A lysine on a helix of the Desulfosporosinus spore coat protein meets both chains of the antibody Fv examined here, forming a salt bridge with the light chain and a hydrogen bond with the heavy-chain backbone. All structures and binding outcomes are computed predictions rather than measurements. Numbering is sequential along each chain and follows no antibody scheme.

Target: MPVPNQSLTPYELVELHELLSMEVMEMKKLRSSSTTLPEGSQLASYIDDVVKTKEQHIGELKQFISSGVLQ

Starting design: VH: QVQLVQSGAEVKKPGASVKVSCKASGYTFTSNKMHWVRQAPGQGLEWMGYILPGPSQTKYNEKFKGKATMTSDTSASTAYMELSSLRSDDTAVYYCAREPPGGVSPLDYWGQGTTVTVSS VL: DIVMTQSPSTLSASVGDRVTITCKASQSIDILLAWYQQKPGKAPKLLISDANILESGVPSRFSGSGSGTEFTLTISSLQPDDFATYFCQQEYSYPRTFGQGTKLEIK

Modelled complex:
Amino acid sequence: MPVPNQSLTPYELVELHELLSMEVMEMKKLRSSSTTLPEGSQLASYIDDVVKTKEQHIGELKQFISSGVLQ
Amino acid sequence: QVQLVQSGAEVKKPGASVKVSCKASGYTFTSNKMHWVRQAPGQGLEWMGYILPGPSQTKYNEKFKGKATMTSDTSASTAYMELSSLRSDDTAVYYCAREPPGGVSPLDYWGQGTTVTVSS
Amino acid sequence: DIVMTQSPSTLSASVGDRVTITCKASQSIDILLAWYQQKPGKAPKLLISDANILESGVPSRFSGSGSGTEFTLTISSLQPDDFATYFCQQEYSYPRTFGQGTKLEIK
């Protein structure tokens, strides 16, 4: 469970935004790749699972950034 | 309801400076990058850069380094862009535009634009 | 810098027509392309993100497709409200760059 209302330094906030951008870009690339694979294949299923995990982490990271208090 | 409300039109002489403001409401100002885009009369759109309010992290299009300075006031939920050493070819409409939360994303909300006219 | 080239620059069409606007990138941008609509005196309005995702409130007659270097915006049946200038924008790298615009005029 994320811990709400954490104090963040300016550098930490910048780093979290960079991480979020990387995670979102990776998720978009993986989602695009999975649509070119045979439906039901082991690789397509694995990529779908990775995408779902990234979506969860992206959501948690967004909440953490939104609830953070800038020092 | 997300809103970006910009300051009014400006008429300036060459060599002067101008500071355009963009007041944001309806979302968490510090969680979104604020971009600036210009449009010269009868022409297309040109990306100038962004600021991440709070840390004041900026990224500029190389073309506008030294010309534009982007700042923000988080207590007022307002982004600013100052243009220095104005020339006639700086005449344009200047827009602020929000990058939505979630990283790599297009500009989903735009201010109404601020017309800056530079004439002798 | 990634150059975005739109074609045509101007398109004349009638209400009810199907129109297609093309945007080409000077290098692959995957699906990281947006389409905007701009009417005279107004700010651009986001229509489509990630090449083919319609933004909330955008009519279903608008659609986008493409990946890599070539992208299209299609309006299946033109309405009077659709006469405007359309811009594509890549969101793959900095500086962000826009196409030069396609003006859609009433015939």
């Amino acid at each position: 469970m994320p811990v709400p209302n954490q104090s963040l330094t300016p550098y930490e906030l910048v780093e979290l935004h960079e991480l979020l951008s990387m995670e979102v870009m990776e998720m978009k690339k993986l989602r695009s790749s999975s649509t070119t694979l045979p439906e039901g294949s082991q690789l397509a299923s694995y990529i779908d699972d990775v995408v779902k995990t990234k979506e969860q982490h992206i959501g948690e990271l967004k909440q953490f950034i939104s609830s953070g208090v800038l020092q | 309801q997300v809103q970006l409300v910009q300051s009014g039109a400006e008429v300036k002489k060459p060599g002067a400076s101008v500071k355009v403001s963009c007041k944001a409401s309806g979302y968490t100002f510090t969680s979104n990058k604020m971009h600036w885009v210009r449009q010269a009369p009868g022409q297309g759109l040109e990306w100038m850069g962004y600021i991440l309010p709070g840390p004041s992290q900026t990224k500029y299009n190389e073309k506008f380094k030294g010309k534009a300075t982007m700042t923000s006031d988080t207590s007022a939920s307002t982004a600013y862009m100052e243009l220095s050493s104005l020339r006639s070819d700086d005449t344009a409409v200047y827009y602020c535009a929000r990058e939505p939360p979630g990283g790599v994303s297009p500009l989903d909300y735009w201010g109404q634009g601020t017309t800056v006219t530079v004439s002798s | 810098d990634i150059v975005m080239t739109q074609s045509p620059s101007t398109l004349s069409a009638s209400v009810g027509d199907r129109v297609t606007i093309t945007c080409k990138a000077s290098q692959s941008i995957d699906i990281l392309l947006a389409w905007y609509q701009q009417k005279p005196g107004k700010a651009p309005k986001l229509l489509i993100s990630d090449a083919n995702i319609l933004e909330s409130g955008v009519p279903s007659r608008f659609s986008g497709s493409g990946s890599g270097t070539e992208f299209t915006l299609t309006i299946s049946s033109l309405q009077p409200d659709d006469f405007a200038t359309y811009f594509c924008q890549q969101e793959y790298s900095y500086p962000r760059t826009f196409g030069q615009g396609t003006k859609l005029e009433i015939k």

The lysine is target K28, and its partners are light D50 and heavy V104. Heavy V104 and light L32 also rest against target M25, while heavy L52, P55 and Q57 gather around target V14. Each design below modifies the running best, initially the starting design, and is compared with it.

Design 1 carries heavy L52A in CDR-H2, where the leucine lies against target V14 and H17. Under this substitution, predicted binding is worse. The complex cannot be placed with confidence, so the new contacts are unknown, but alanine is probably too short to cover the same surface.

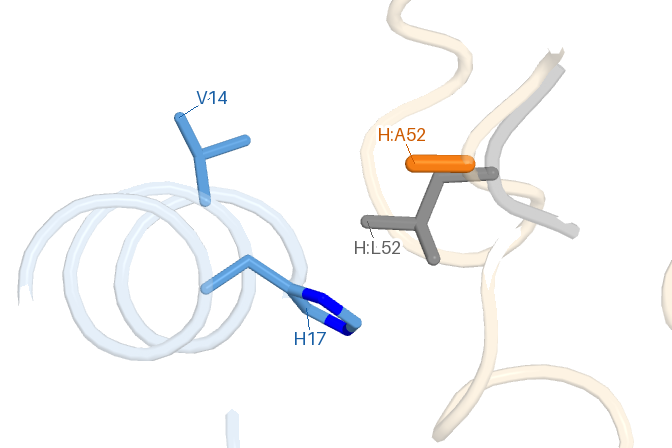
Heavy L52A beside target V14 and H17, with the old side chain in gray, the new one in orange and target residues in blue. These views use one predicted model apiece and draw its polar contacts as dashes; some don't hold up in repeat predictions, and the text doesn't count them.

Design 2 carries light D50Y in CDR-L2, replacing the aspartate that pairs with target K28. The computed outcome is a loss of target engagement. No reliable binding geometry emerges here either. Tyrosine is larger and uncharged, so a missing charge pair is a plausible cause.

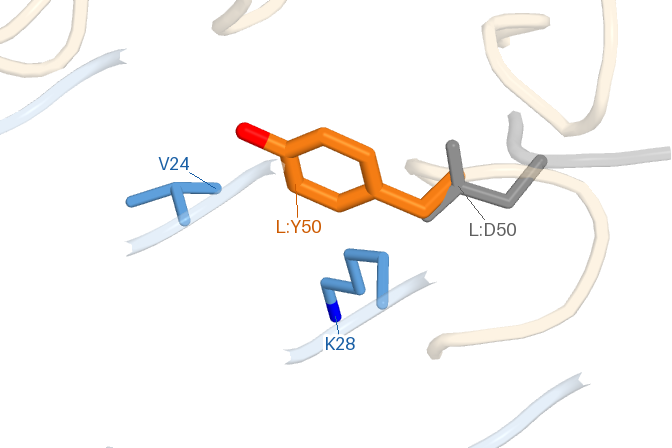
Light D50Y with target V24 and K28.

Design 3 introduces heavy P101M in CDR-H3, where the proline only grazes target K62. According to the prediction, the substitution makes the Fv better at holding the target, and this design becomes the running best. The methionine contacts target L20, K62 and I65. Its long, flexible side chain appears to reach a nonpolar patch that the compact proline ring leaves uncovered.

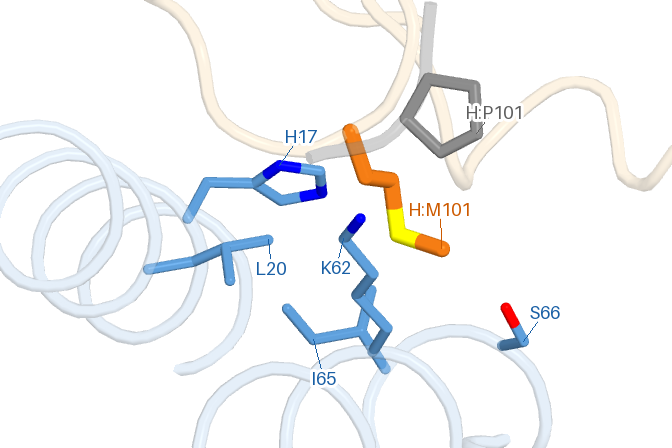
Heavy P101M with target H17, L20, K62, I65 and S66.

Design 4 introduces heavy G102V at the next position, whose backbone forms a hydrogen bond with target S21. In the model, this renders the Fv less adherent to the target. The valine touches target L20, but the hydrogen bond is gone. A β-branched residue may restrict the loop in a way that the added contact does not repay.

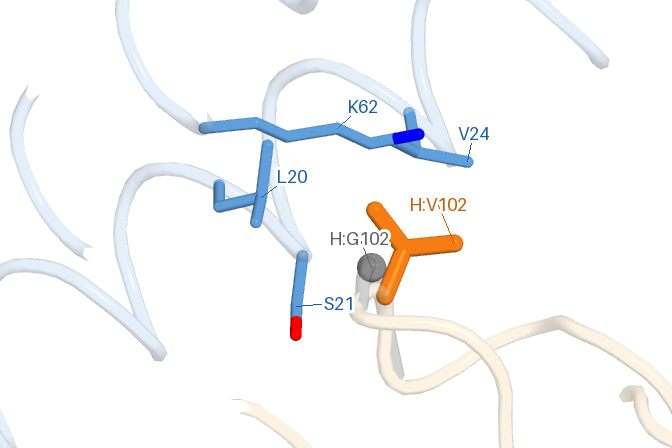
Heavy G102V with target L20, S21, V24 and K62.

Design 5 has heavy S31L in CDR-H1, where the serine makes marginal contact with target H17, I65 and S66. As far as predicted binding goes, the substitution is beneficial, and it is carried forward. The leucine settles against target S66 and V69, probably burying more surface at this edge of the site. Elsewhere, the heavy G103 backbone gains a hydrogen bond to target K28, and heavy V104 loses contact with target M25.

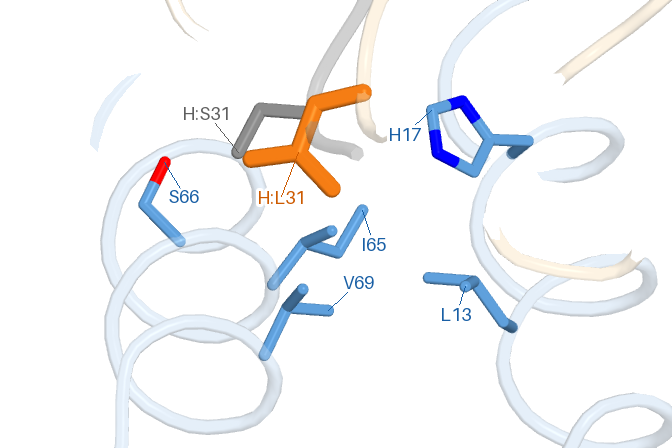
Heavy S31L with target L13, H17, I65, S66 and V69.

Consider design 6, which pairs heavy G102F with light Y92D in CDR-L3. In the running best, the glycine skims target L20, S21 and V24, and the tyrosine skims target M25 and K29. The pair hurts predicted binding. Heavy F102 contacts target K62 and light D92 forms a salt bridge with target K29, but heavy M101 loses target L20 and I65. The ring may displace the methionine, although the two substitutions cannot be judged separately.

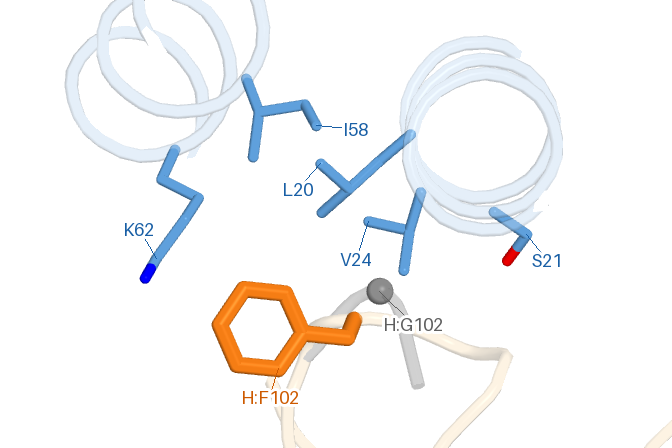
Heavy G102F with target L20, S21, V24, I58 and K62.

Design 7 carries heavy M101R, replacing a methionine that now sits among target H17, L20, K62 and I65. With arginine here, modelled binding is worse. A hydrogen bond to target S66 replaces that packing. Heavy L31, G103 and V104 also lose contacts with target V69, K28 and V24, respectively, though heavy V104 regains target M25. A positive charge is likely ill suited to a largely nonpolar patch bordered by a lysine.

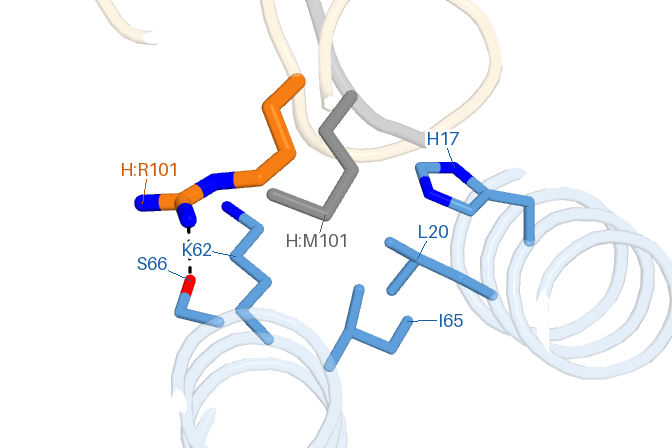
Heavy M101R with target H17, L20, K62, I65 and S66.

Design 8 introduces heavy T30F in CDR-H1, where the threonine just reaches target V69. The predicted result is weaker engagement. The phenylalanine makes fuller contact with target V69, so the contacts do not explain the loss.

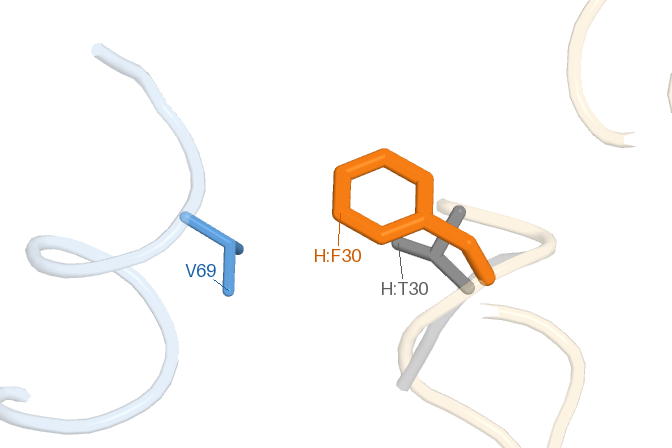
Heavy T30F with target V69.

Design 9 has light Y92A, removing a ring that brushes target M25 and K29. The prediction leaves the Fv about as good at holding the target, and the running best is unchanged. The alanine has no persistent target contact, while light D30 gains a hydrogen bond to target S32. Either the ring contributes little or the new bond offsets its removal.

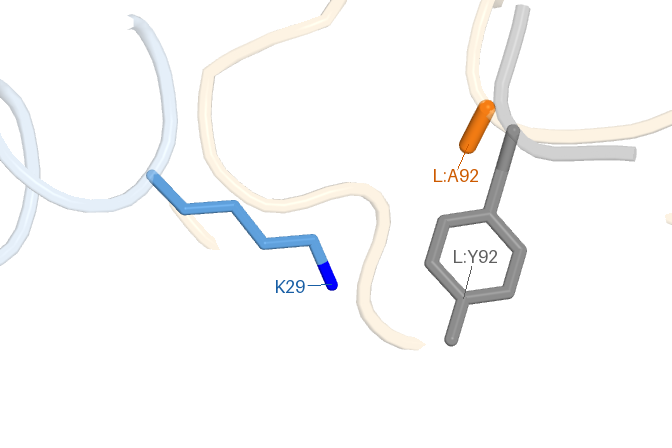
Light Y92A with target K29.

Design 10 carries heavy L31P, exchanging the leucine that rests on target S66 and V69. This renders the modelled Fv about as adherent as before, and leucine stays. The proline contacts target I65 and V69, while heavy T30 gains contact with target V69 and heavy K33 with target H17. The position seems to accept nonpolar side chains of quite different shapes.

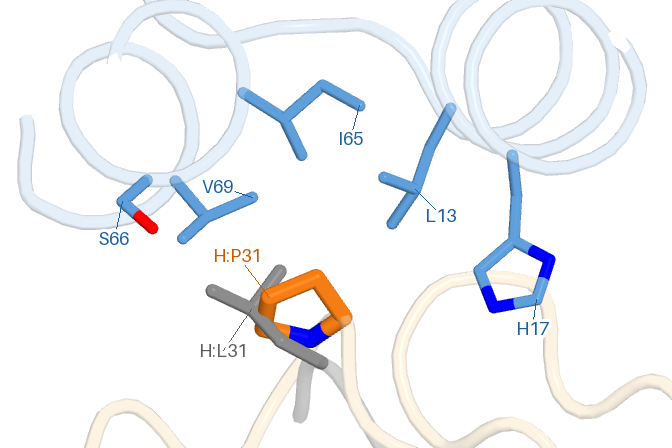
Heavy L31P with target L13, H17, I65, S66 and V69.

Design 11 introduces light D50W at the aspartate that both lies against target K28 and balances its charge. For predicted binding, the substitution is detrimental. The tryptophan contacts target M27 and K28 but cannot form the salt bridge. Together with the tyrosine variant, this suggests that aromatic surface is a poor replacement for a negative charge here.

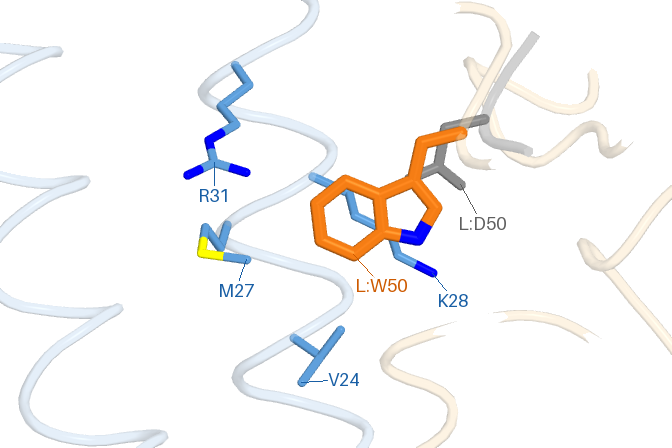
Light D50W with target V24, M27, K28 and R31.

Consider design 12, which combines heavy N32A and heavy L52I. The asparagine has no stable target contact, and the leucine leans on target H17. The combination hurts computed binding. The isoleucine retains target H17 and the alanine grazes it, but heavy G103 loses its hydrogen bond to target K28, and heavy V104 shifts from target V24 to M25. The cost may lie in this disturbance of CDR-H3, which either substitution could cause.

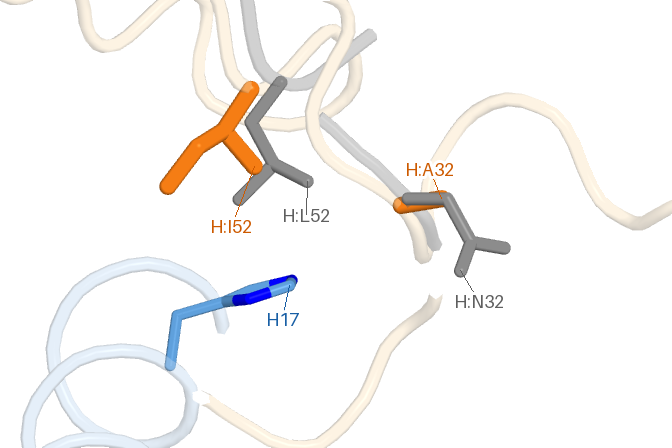
Heavy L52I and heavy N32A with target H17.

Design 13 has heavy Q57Y in CDR-H2, where the glutamine lies against target V14. Under this substitution, predicted binding is better, and the design becomes the running best. The tyrosine keeps the same partner, while heavy L31 loses target V69. An aromatic ring may cover the valine better than a flexible polar side chain does, though the contacts alone do not account for the gain.

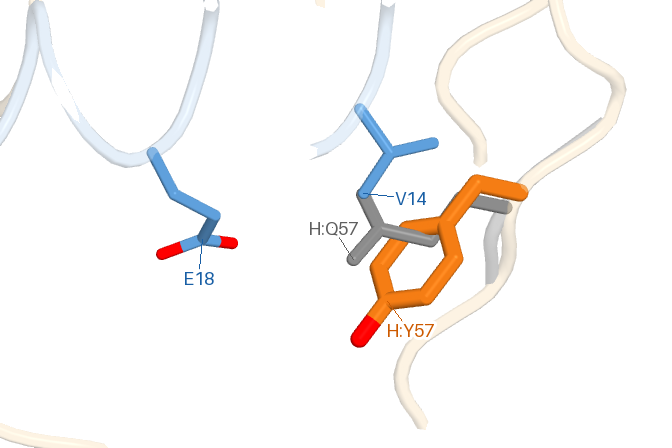
Heavy Q57Y with target V14 and E18.

Design 14 carries light Y92V, at a tyrosine now in faint contact with target M25. The computed outcome is essentially no change in engagement, and tyrosine is kept. The valine touches target M25 just as lightly. As with alanine, the result suggests that the ring is dispensable in this setting.

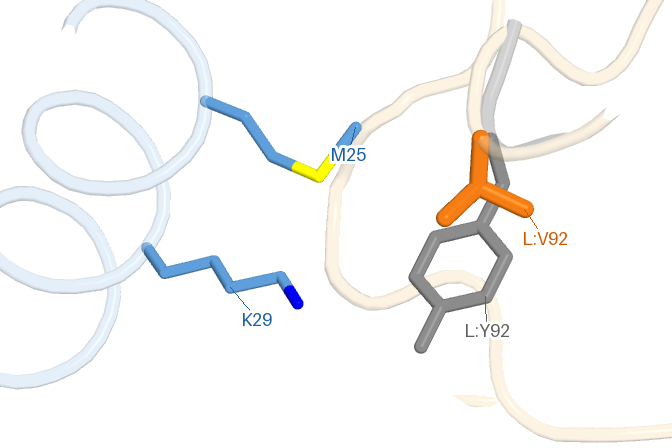
Light Y92V with target M25 and K29.

Design 15 introduces heavy Y50F in CDR-H2, removing the hydroxyl from a tyrosine that brushes target E18. According to the prediction, the Fv holds the target about as well, and the running best stands. The phenylalanine makes no lasting target contact, so the hydroxyl probably adds little.

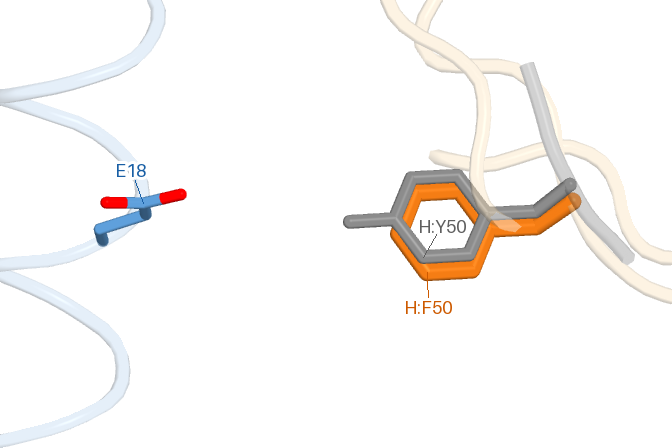
Heavy Y50F with target E18.

Design 16 pairs heavy G102D with light E91Y in CDR-L3. The glycine makes glancing contact with target L20 and V24, as does the glutamate with target M25 and K28. In the model, the pair renders the Fv more adherent, and both substitutions are carried forward. Heavy D102 forms a salt bridge with target K62, whereas light Y91 has no consistent target contact. Heavy G103 gains a backbone hydrogen bond to target S21 and heavy V104 regains target M25, while heavy M101 loses target L20 and light I31 loses target S32. The charge pair, which neither valine nor phenylalanine can offer, is a plausible source of the gain, but neither substitution is tested alone.

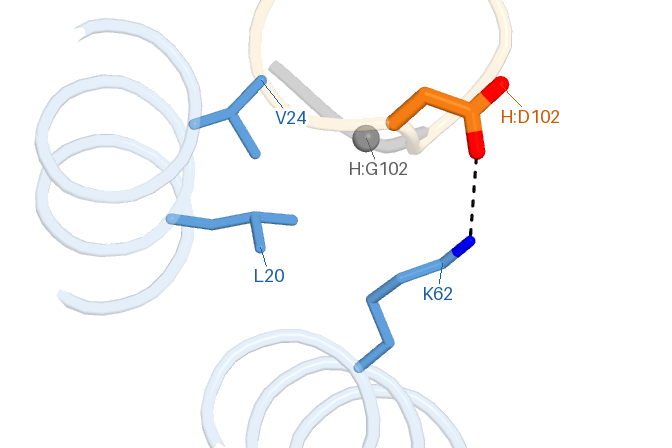
Heavy G102D with target L20, V24 and K62.

Design 17 combines heavy P55N in CDR-H2 with light I31L in CDR-L1. The proline nestles against target P10, L13 and V14, and the isoleucine skims target K28 and S32. As far as predicted binding goes, the combination is detrimental. Heavy N55 keeps only target P10. Light L31 contacts target S32, heavy L31 gains target I65 and V69, and heavy L52 gains target L13. Placing a polar amide on the proline's nonpolar patch may outweigh these gains, although the light-chain substitution could also contribute.

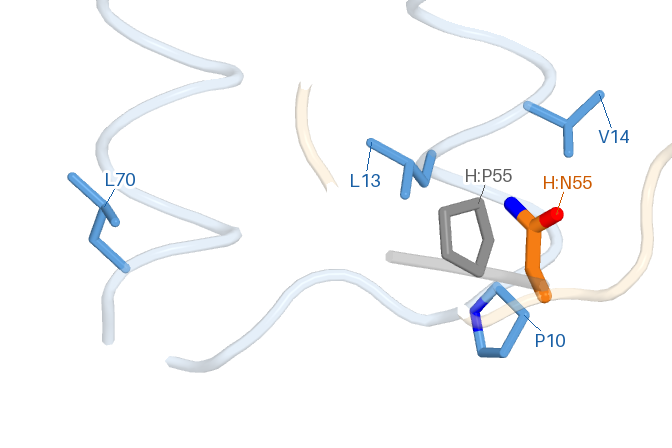
Heavy P55N with target P10, L13, V14 and L70.

The overall best is design 16, which is predicted to bind far better than the starting design and has a confidently modelled interface. It carries heavy S31L, Q57Y, P101M and G102D, together with light E91Y.

Final design: VH: QVQLVQSGAEVKKPGASVKVSCKASGYTFTLNKMHWVRQAPGQGLEWMGYILPGPSYTKYNEKFKGKATMTSDTSASTAYMELSSLRSDDTAVYYCAREPMDGVSPLDYWGQGTTVTVSS VL: DIVMTQSPSTLSASVGDRVTITCKASQSIDILLAWYQQKPGKAPKLLISDANILESGVPSRFSGSGSGTEFTLTISSLQPDDFATYFCQQYYSYPRTFGQGTKLEIK

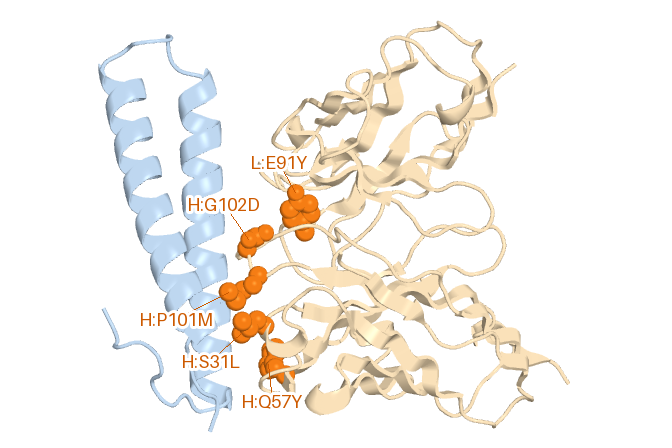
The whole final complex, with the target in pale blue, the Fv in pale orange and side chains that differ from the start as orange spheres.

Against this target, the predictions favor a binder that covers the nonpolar helical surface and places acidic residues beside target K28 and K62. Light D50 serves the first lysine and heavy D102 the second, though the latter is supported only in combination with light Y91. Heavy position 101 favors a long, flexible, nonpolar side chain against target H17, K62 and I65, and heavy position 31 accepts leucine or proline. Heavy L52, P55 and Y57 cover the stretch from target P10 to H17 with aliphatic and aromatic surface. Heavy V104, light L32 and light Y92 surround target M25, while the backbones of heavy G103 and V104 form hydrogen bonds with target S21 and K28, respectively.

Smaller nonpolar residues at light position 92 and phenylalanine at heavy position 50 appear tolerated where tested. The predictions disfavor aromatic replacements for light D50, alanine at heavy 52, arginine at heavy 101, valine at heavy 102 and phenylalanine at heavy 30. With less certainty, because they occur only in paired substitutions, they also argue against phenylalanine at heavy 102, isoleucine at heavy 52 and asparagine at heavy 55.